Antibody Fv designs against an archaeal KEOPS complex subunit

Target, a KEOPS complex subunit from Archaea: MPEYSAEIRIFFSSEEEAEIALKAVSLELGQEFERNSKSSAGVEGSSVLLKVVAENATALKASVNSYLKLIGLTYDILGGNSYG

Starting Fv, with heavy (HC) and light (LC) chains each numbered sequentially: VH: QVQLVESGGGVVQPGRSLRLSCAASGFTFSHYGMHWVRQTPDRGLEWVAIISFDESNKFYADSVKGRFTISRDNYKNTLYLQMNSLRAEDTAVYFCARDLERVVGNYEMGYWGQGTLVTVSS VL: DIQMTQSPSTLSASVGDRVTITCRASQSISDFFAWYQQKPGKAPKLLIYKASSLHTGVPSRFSGSGSGTEFTLTISGLQPDDFVTYYCLQQWGPPTFGQGTKVEIK

A model of the two together, with the target as the first chain:
Amino acid sequence: MPEYSAEIRIFFSSEEEAEIALKAVSLELGQEFERNSKSSAGVEGSSVLLKVVAENATALKASVNSYLKLIGLTYDILGGNSYG
Amino acid sequence: QVQLVESGGGVVQPGRSLRLSCAASGFTFSHYGMHWVRQTPDRGLEWVAIISFDESNKFYADSVKGRFTISRDNYKNTLYLQMNSLRAEDTAVYFCARDLERVVGNYEMGYWGQGTLVTVSS
Amino acid sequence: DIQMTQSPSTLSASVGDRVTITCRASQSISDFFAWYQQKPGKAPKLLIYKASSLHTGVPSRFSGSGSGTEFTLTISGLQPDDFVTYYCLQQWGPPTFGQGTKVEIK
């Protein structure tokens, strides 16, 4: 059976910002063991590495879009909170 | 170096409660997910529960749902397992374990404590 | 739950031998798979993660392979300390361990 996967690295200005982003996505990422996909996220330096493995392309797209939306919201919050 | 030390094991009667603790040192505790795993000679290794680095996610094996609660105190660098309504089948050595990497959603158990024995019998 | 079936349950071998332990998953788990070693009276120790990646400090005589439903641990050139028990673990769903394989001296 083919499996579909994506690895996405999102760069932030600092490790602290990446850590905030990881915390934000963790609220969604681990809410349940998914039947059709598996997702994980980690911090590497000042970036977040998101990995998704899915049984089909539709499931992959849905998961990736959901997590990217959360990352986008986090980025907006970081930009609004920390300009000096 | 990573160090995990479990405590709180002992002998208890069925239906009673016990709280296990796991003291962590040698790493930034608040960065890593933590697990409880138990082992018996006849059933082998059984994963019990995980708590995410920031406590936002907790998951339990079906055998303990509703009876056990995993928690952590990131200020005290301590992981806990509250075990209520204990049964004979809960008799095991209980290990705490840390995730291998600073990752959420990939539950690799990289480092383990020495274990503490819980015996549930009349 | 995803069941992990190890074979053999017991394996007899001599120092210097090459041995292979197999673990089969009841469904595809991609590479969300690990091998652990456990010496008597000690906690399990991670050997291989992501099916084939060697954990830090683990000797190169240990190797892992597989993806999907079938996974193998190979020990090339058994040493005296290797005559212990090995467990597999899946991490696709709620983690579940295999029943273990005891490697005994012949």
């Amino acid at each position: 059976m083919p499996e579909y996967s994506a690895e996405i690295r999102i760069f932030f200005s600092s490790e602290e910002e990446a850590e905030i982003a990881l915390k934000a996505v963790s609220l969604e990422l681990g809410q349940e063991f998914e039947r059709n996909s598996k997702s994980s996220a980690g911090v590497e330096g000042s970036s977040v590495l998101l990995k998704v493995v899915a049984e089909n392309a539709t499931a992959l797209k849905a998961s990736v879009n959901s997590y990217l939306k959360l990352i986008g919201l986090t980025y907006d919050i970081l930009g609004g909170n920390s300009y000096g | 170096q990573v160090q995990l030390v479990e405590s709180g094991g002992g002998v208890v009667q069925p239906g009673r409660s016990l709280r296990l603790s796991c003291a962590a040192s040698g790493f930034t505790f608040s960065h890593y997910g933590m697990h409880w795993v138990r082992q018996t000679p006849d059933r082998g290794l059984e994963w019990v529960a995980i708590i995410s680095f920031d406590e936002s996610n907790k998951f339990y094996a079906d055998s303990v749902k509703g009876r056990f609660t995993i928690s952590r105190d990131n200020y005290k660098n301590t992981l806990y397992l509250q075990m209520n309504s204990l049964r004979a089948e809960d008799t095991a050595v209980y290990f705490c374990a840390r995730d291998l990497e600073r990752v959420v959603g990939n539950y690799e158990m990289g480092y383990w404590g020495q274990g503490t024995l819980v015996t549930v019998s009349s | 739950d995803i069941q992990m079936t190890q074979s053999p349950s017991t394996l007899s071998a001599s120092v210097g031998d090459r041995v292979t332990i197999t673990c089969r998953a009841s469904q595809s788990i991609s590479d969300f798979f690990a091998w652990y070693q456990q010496k008597p009276g000690k906690a399990p120790k991670l050997l291989i993660y992501k099916a084939s990646s060697l954990h830090t400090g683990v000797p190169s005589r240990f190797s892992g392979s597989g993806s999907g439903t079938e996974f193998t641990l190979t020990i090339s050139g058994l040493q005296p300390d290797d005559f212990v028990t090995y467990y597999c673990l899946q991490q696709w769903g709620p983690p579940t361990f295999g029943q273990g394989t005891k490697v005994e001296i012949k």

All structures and binding outcomes here are computed predictions, not measurements.

The combination of HC Phe59 to Asn, HC Gly105 to Pro and LC Gly93 to Arg weakens predicted binding. HC Asn59 gives up the ring's contacts with target Gly30, Gln31 and Phe33. HC Pro105 touches target Leu29 but loses glycine's backbone hydrogen bond to target Lys38, which LC Arg93 only grazes. The pose shifts, and no single mutation can be blamed. The starting sequence remains the working design.

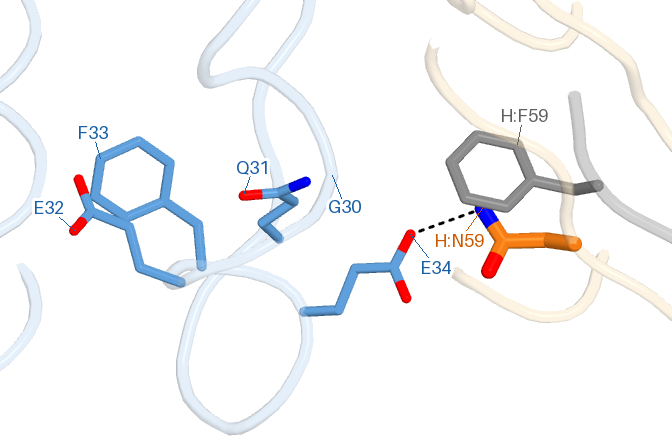
HC Phe59 to Asn beside target Gly30 through Glu34, with the old side chain gray, the new one orange and target residues blue. Here and below, any dashes link polar atoms that lie close in one sampled model; some don't hold up in repeat predictions, and the text doesn't count them.

The HC His31 to Lys variant is predicted to bind the target about the same. Histidine only brushes target Glu19, while lysine forms a salt bridge with it. The cost of pulling water from both charges may offset the gain. The mutation is not kept.

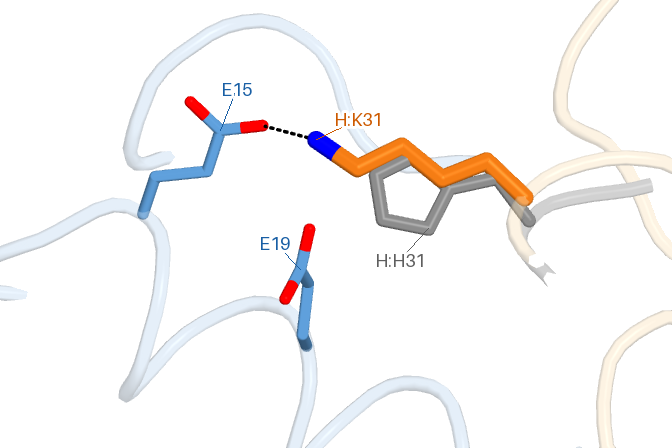
HC His31 to Lys near target Glu15 and Glu19.

Once HC Glu55 to Gly is made, the binder is expected to grip about as tightly as the working design. Neither residue has a lasting target contact, and the loss of contact between HC Asn57 and target Gly30 seems to cost little. Glutamate stays.

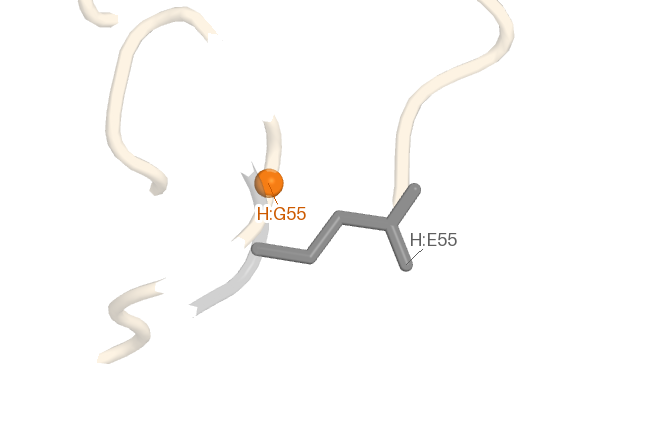
HC Glu55 to Gly, with no target residue close enough to draw.

Here HC Phe59 to Met, HC Gly105 to Phe and LC Pro94 to Gly together lower computed binding. HC Met59 still meets target Phe33 but leaves Gly30 and Gln31, and LC Gly94 hardly reaches the target Phe33 that proline rested against. HC Phe105 trades the hydrogen bond to target Lys38 for contact with Leu29. All three are dropped.

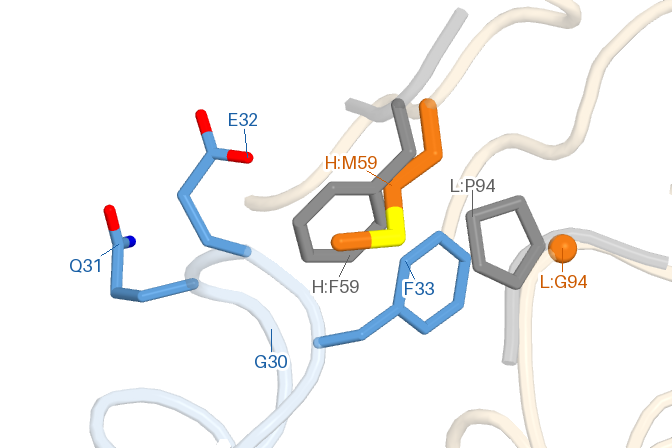
HC Phe59 to Met and LC Pro94 to Gly beside target Gly30 through Phe33.

Against the working design, the HC Gly105 to Val variant is predicted to bind far more weakly. Glycine's backbone bonds to target Lys38, but the variant has no reliable pose to compare. A branched, nonpolar side chain may disturb this polar contact or the shape of the CDR-H3 loop. Glycine stays.

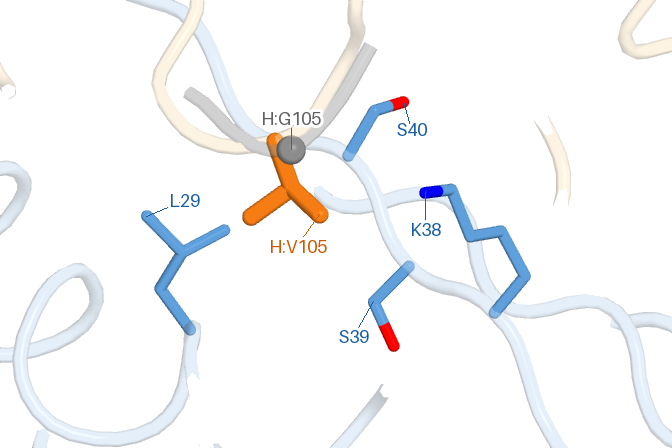
HC Gly105 to Val near target Leu29, Lys38, Ser39 and Ser40.

HC Tyr107 to Phe has essentially no effect on predicted binding. Either ring lies against target Phe33, which suggests that the hydroxyl adds little. The working design is unchanged.

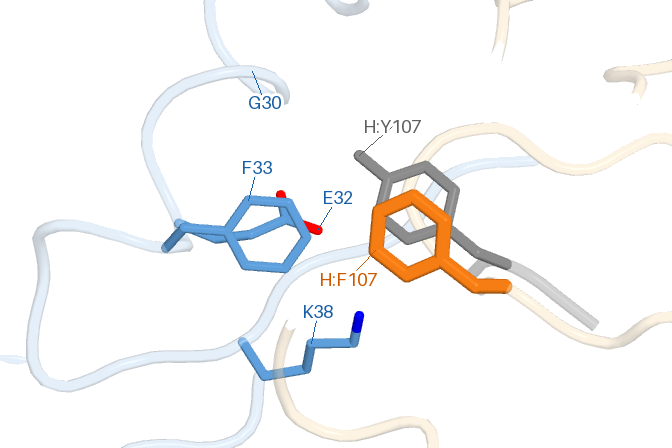
HC Tyr107 to Phe near target Gly30, Glu32, Phe33 and Lys38.

With HC Ser56 to Thr, HC Asn57 to Gly and HC Arg102 to Val, the design is predicted to bind the target much worse. It cannot be placed with confidence and is discarded. Valine cannot make arginine's salt bridges to target Glu15 and Glu19, a plausible cause, though the HC Asn57 side chain beside target Gly30 is also gone.

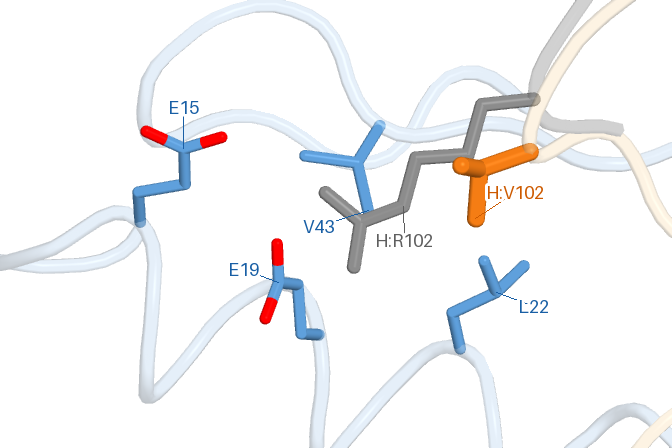
HC Arg102 to Val near target Glu15, Glu19, Leu22 and Val43.

Once HC Phe53 to Met and HC Gly105 to Ala are made, the modelled grip is looser than the working design's. The HC Phe53 ring rests on target Leu22 and Lys23, whereas methionine only skims Leu22. HC Ala105 loses the hydrogen bond to target Lys38 and makes only faint contact with that strand. Either loss could matter, and neither mutation is kept.

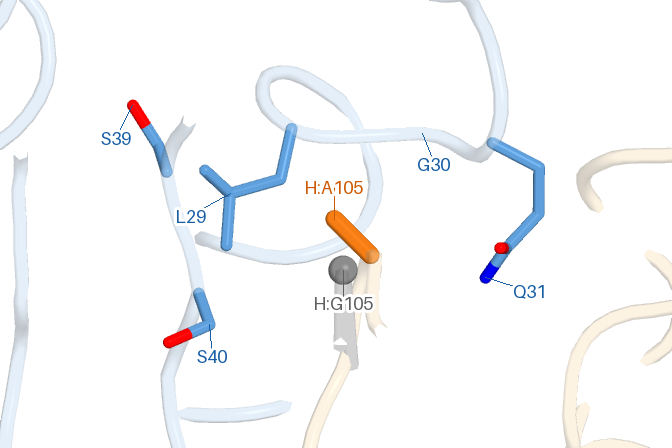
HC Gly105 to Ala near target Leu29, Gly30, Ser39 and Ser40.

Here HC Ser56 to Gly and HC Val104 to Ile keep predicted binding steady. HC Ser56 has only glancing contacts to lose. HC Ile104 retains valine's contacts with target Leu22 and Ser26 and its backbone bond to Ala41, and also reaches Leu29. The larger side chain appears to fit, but the pair is not adopted.

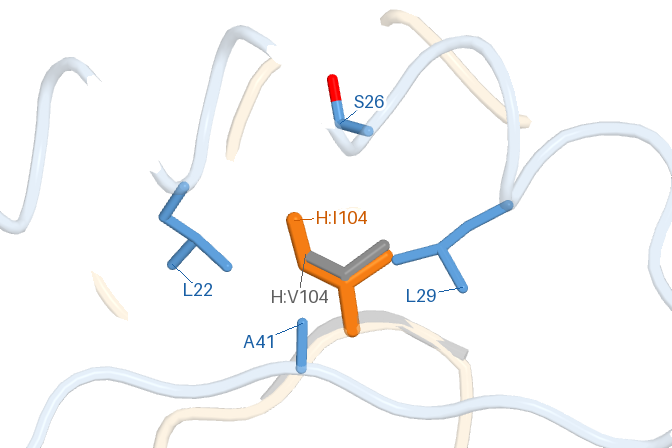
HC Val104 to Ile among target Leu22, Ser26, Leu29 and Ala41.

Compared with the working design, the variant with HC Glu55 to Gly, HC Asp99 to Asn and HC Gly105 to Met is predicted to bind far more weakly. No dependable pose emerges, and it is set aside. The HC Glu55 mutation is neutral alone, so suspicion falls on methionine, which replaces the glycine bonded to target Lys38, or on an indirect role of HC Asp99 in shaping the loop.

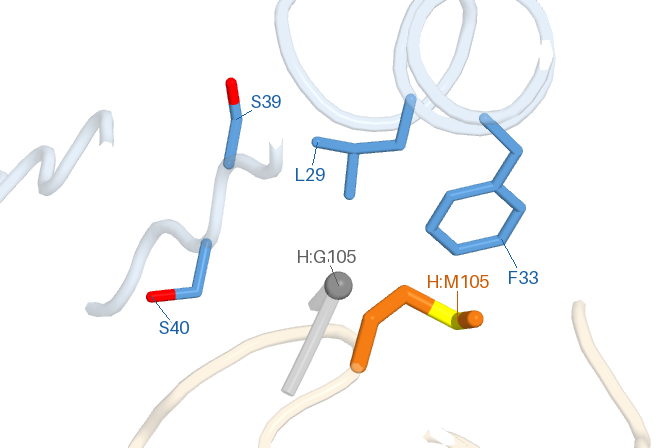
HC Gly105 to Met near target Leu29, Phe33, Ser39 and Ser40.

The combination of HC His31 to Lys, HC Ser52 to Trp and HC Asn57 to Lys improves predicted binding. HC Trp52 covers target Ser26 and Leu29, where serine had no stable contact. HC Lys57 exchanges asparagine's contact with target Gly30 for hydrogen bonds to the Ser26 and Leu29 backbone, near a helix end where free carbonyls would suit an amine. HC Lys31 forms salt bridges with target Glu15 and Glu19. Elsewhere, HC Asp54 pairs with target Lys23, and LC Asp31 with target Lys51. Since HC Lys31 is neutral alone, the gain probably needs one or both of the other mutations. This becomes the working design.

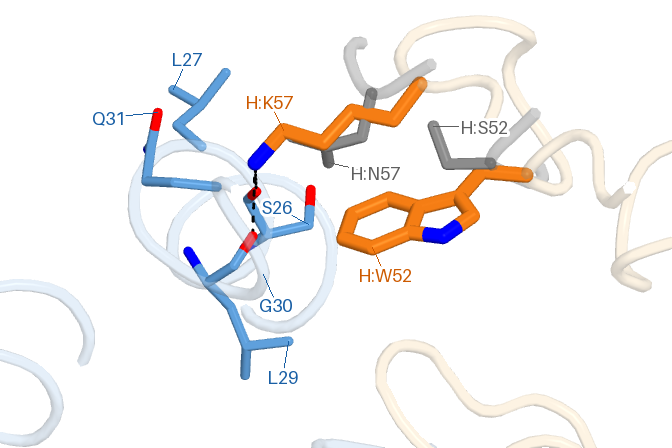
HC Asn57 to Lys and HC Ser52 to Trp near target Ser26, Leu27, Leu29 and Gly30.

With HC Val104 to Ile and HC Gly105 to Asn, the design is predicted to bind the target better. In the working design, HC Val104 touches target Leu29 and Ala41, and isoleucine adds Leu22 and Ser26. HC Asn105 preserves the backbone bond to target Lys38 and adds a hydrogen bond to the Ser39 backbone, so its polar amide seems suited to this strand. Isoleucine gave no gain earlier, but that was in another background, so the credit cannot be divided. Both join the working design.

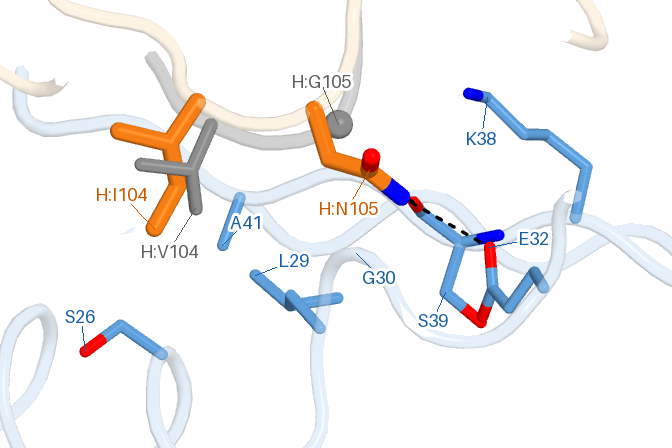
HC Val104 to Ile and HC Gly105 to Asn near target Ser26, Leu29, Lys38, Ser39 and Ala41.

Once HC Arg102 to Val, LC Phe32 to Tyr and LC Pro94 to Asp are made, the binder is expected to grip far more loosely than the working design. HC Val102 keeps the backbone bond to target Val43 but loses the salt bridges to Glu15 and Glu19. LC Asp94 gives up proline's contact with target Phe33. A new hydrogen bond from LC Tyr32 to target Ser40 apparently cannot compensate, and the set is dropped.

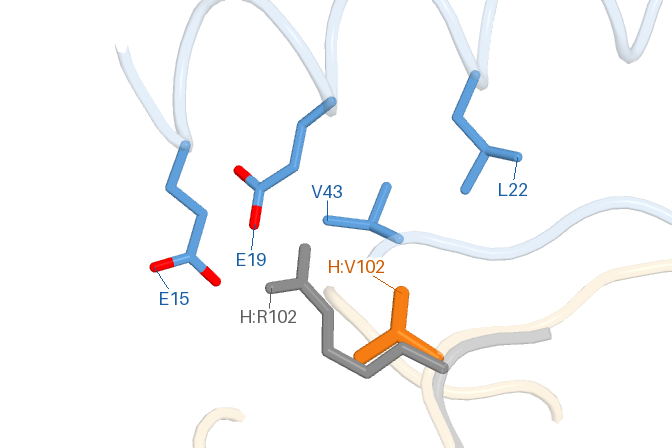
HC Arg102 to Val beside target Glu15, Glu19, Leu22 and Val43.

Here HC Glu101 to Arg raises computed binding. Neither residue touches the target consistently, so direct contacts do not explain the gain. Elsewhere, LC Ser30 gains a hydrogen bond to target Glu3, and HC Ile104 loses its packing against target Ala41. A more positive loop may suit the acidic patch at target Glu15 and Glu19 from a distance. The mutation enters the working design.

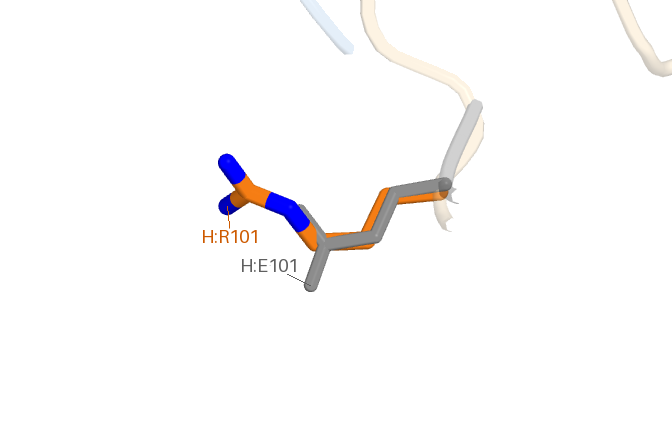
HC Glu101 to Arg, with no target residue near enough to show.

Against the working design, the variant with HC Phe53 to Leu, HC Asn105 to Ile and LC Ser28 to Gln is predicted to bind much more weakly. HC Leu53 loses the ring's contact with target Leu22. HC Ile105 touches target Leu29 but forfeits the hydrogen bonds to Lys38 and Ser39. LC Gln28 swaps a hydrogen bond to target Glu3 for contact with Met1. Any of these could contribute, and none is carried forward.

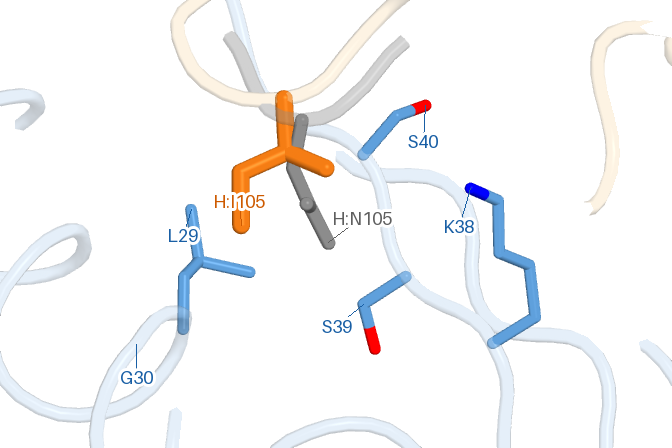
HC Asn105 to Ile near target Leu29, Lys38, Ser39 and Ser40.

The combination of HC Asn105 to Leu, LC Ser30 to Arg and LC Lys50 to Tyr greatly weakens predicted binding. The pose is too uncertain to read new contacts from. Leucine lacks the amide that seems to suit target Ser39, and arginine may not fit where LC Ser30 meets target Glu3 and Val53. LC Lys50 has only a faint contact with target Glu7 to lose. The working design stands.

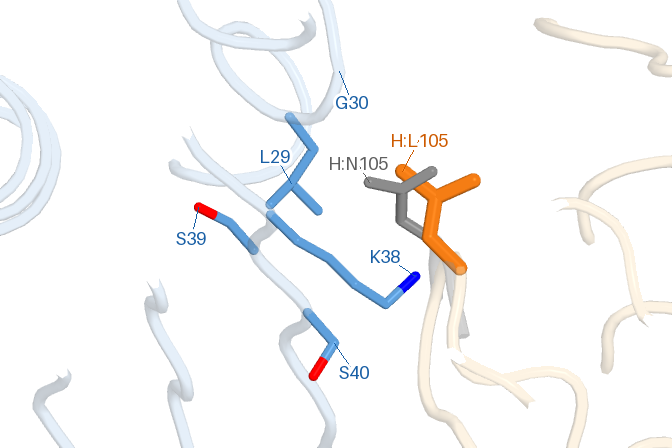
HC Asn105 to Leu near target Leu29, Lys38, Ser39 and Ser40.

The HC Arg102 to Tyr variant is predicted to bind the target far worse. Tyrosine still lies against target Glu19 and Val43 and keeps the backbone bond to Val43, but a hydrogen bond to Glu19 replaces the salt bridges to Glu15 and Glu19. HC Arg101 picks up target Glu15 without rescuing the design, and HC Asp54 loses target Lys23. With so much local packing preserved, this lone mutation suggests that the positive charge matters here. Arginine stays.

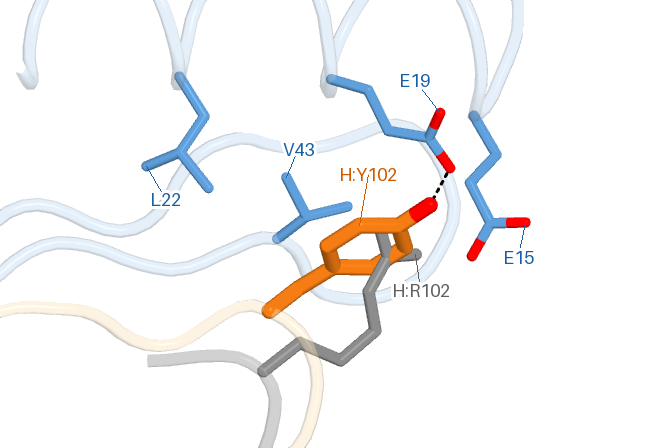
HC Arg102 to Tyr near target Glu15, Glu19, Leu22 and Val43.

The best design carries HC His31 to Lys, Ser52 to Trp, Asn57 to Lys, Glu101 to Arg, Val104 to Ile and Gly105 to Asn, with the LC unchanged. It is predicted to bind far better than the start, and its interface is modelled with confidence.

Final sequence: VH: QVQLVESGGGVVQPGRSLRLSCAASGFTFSKYGMHWVRQTPDRGLEWVAIIWFDESKKFYADSVKGRFTISRDNYKNTLYLQMNSLRAEDTAVYFCARDLRRVINNYEMGYWGQGTLVTVSS VL: DIQMTQSPSTLSASVGDRVTITCRASQSISDFFAWYQQKPGKAPKLLIYKASSLHTGVPSRFSGSGSGTEFTLTISGLQPDDFVTYYCLQQWGPPTFGQGTKVEIK

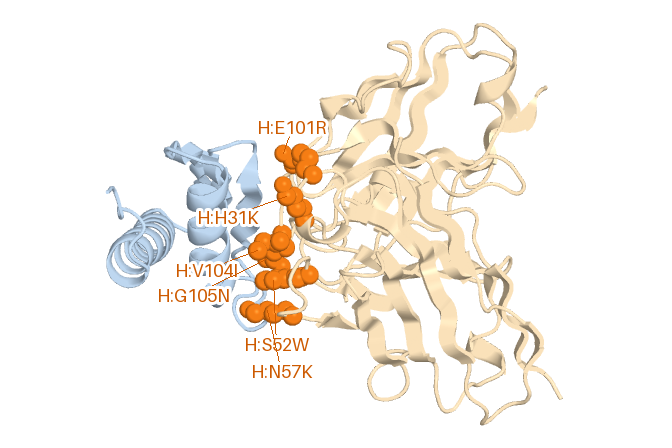
The final complex, with the target pale blue, the binder pale orange and side chains that differ from the start as orange spheres.

The predictions favor positive charge facing target Glu15 and Glu19, above all HC Arg102, with HC Lys31 alongside and arginine over glutamate at HC 101. They favor large aromatic or aliphatic side chains over target Leu22, Ser26 and Leu29, supplied by HC Trp52, Phe53 and Ile104, with HC Lys57 bonding to the backbone there. Along the target strand from Lys38 to Val43, they favor backbone hydrogen bonds from HC 102, 104 and 105, with asparagine or glycine at 105. LC Phe32, Gln91 and Trp92 complete the hold on target Lys38.

The predictions argue against an uncharged residue at HC 102 and against nonpolar side chains at HC 105. Designs that replace HC Phe53, HC Phe59 or LC Pro94 also fare worse, though always alongside other mutations, so the case for keeping those residues is less direct.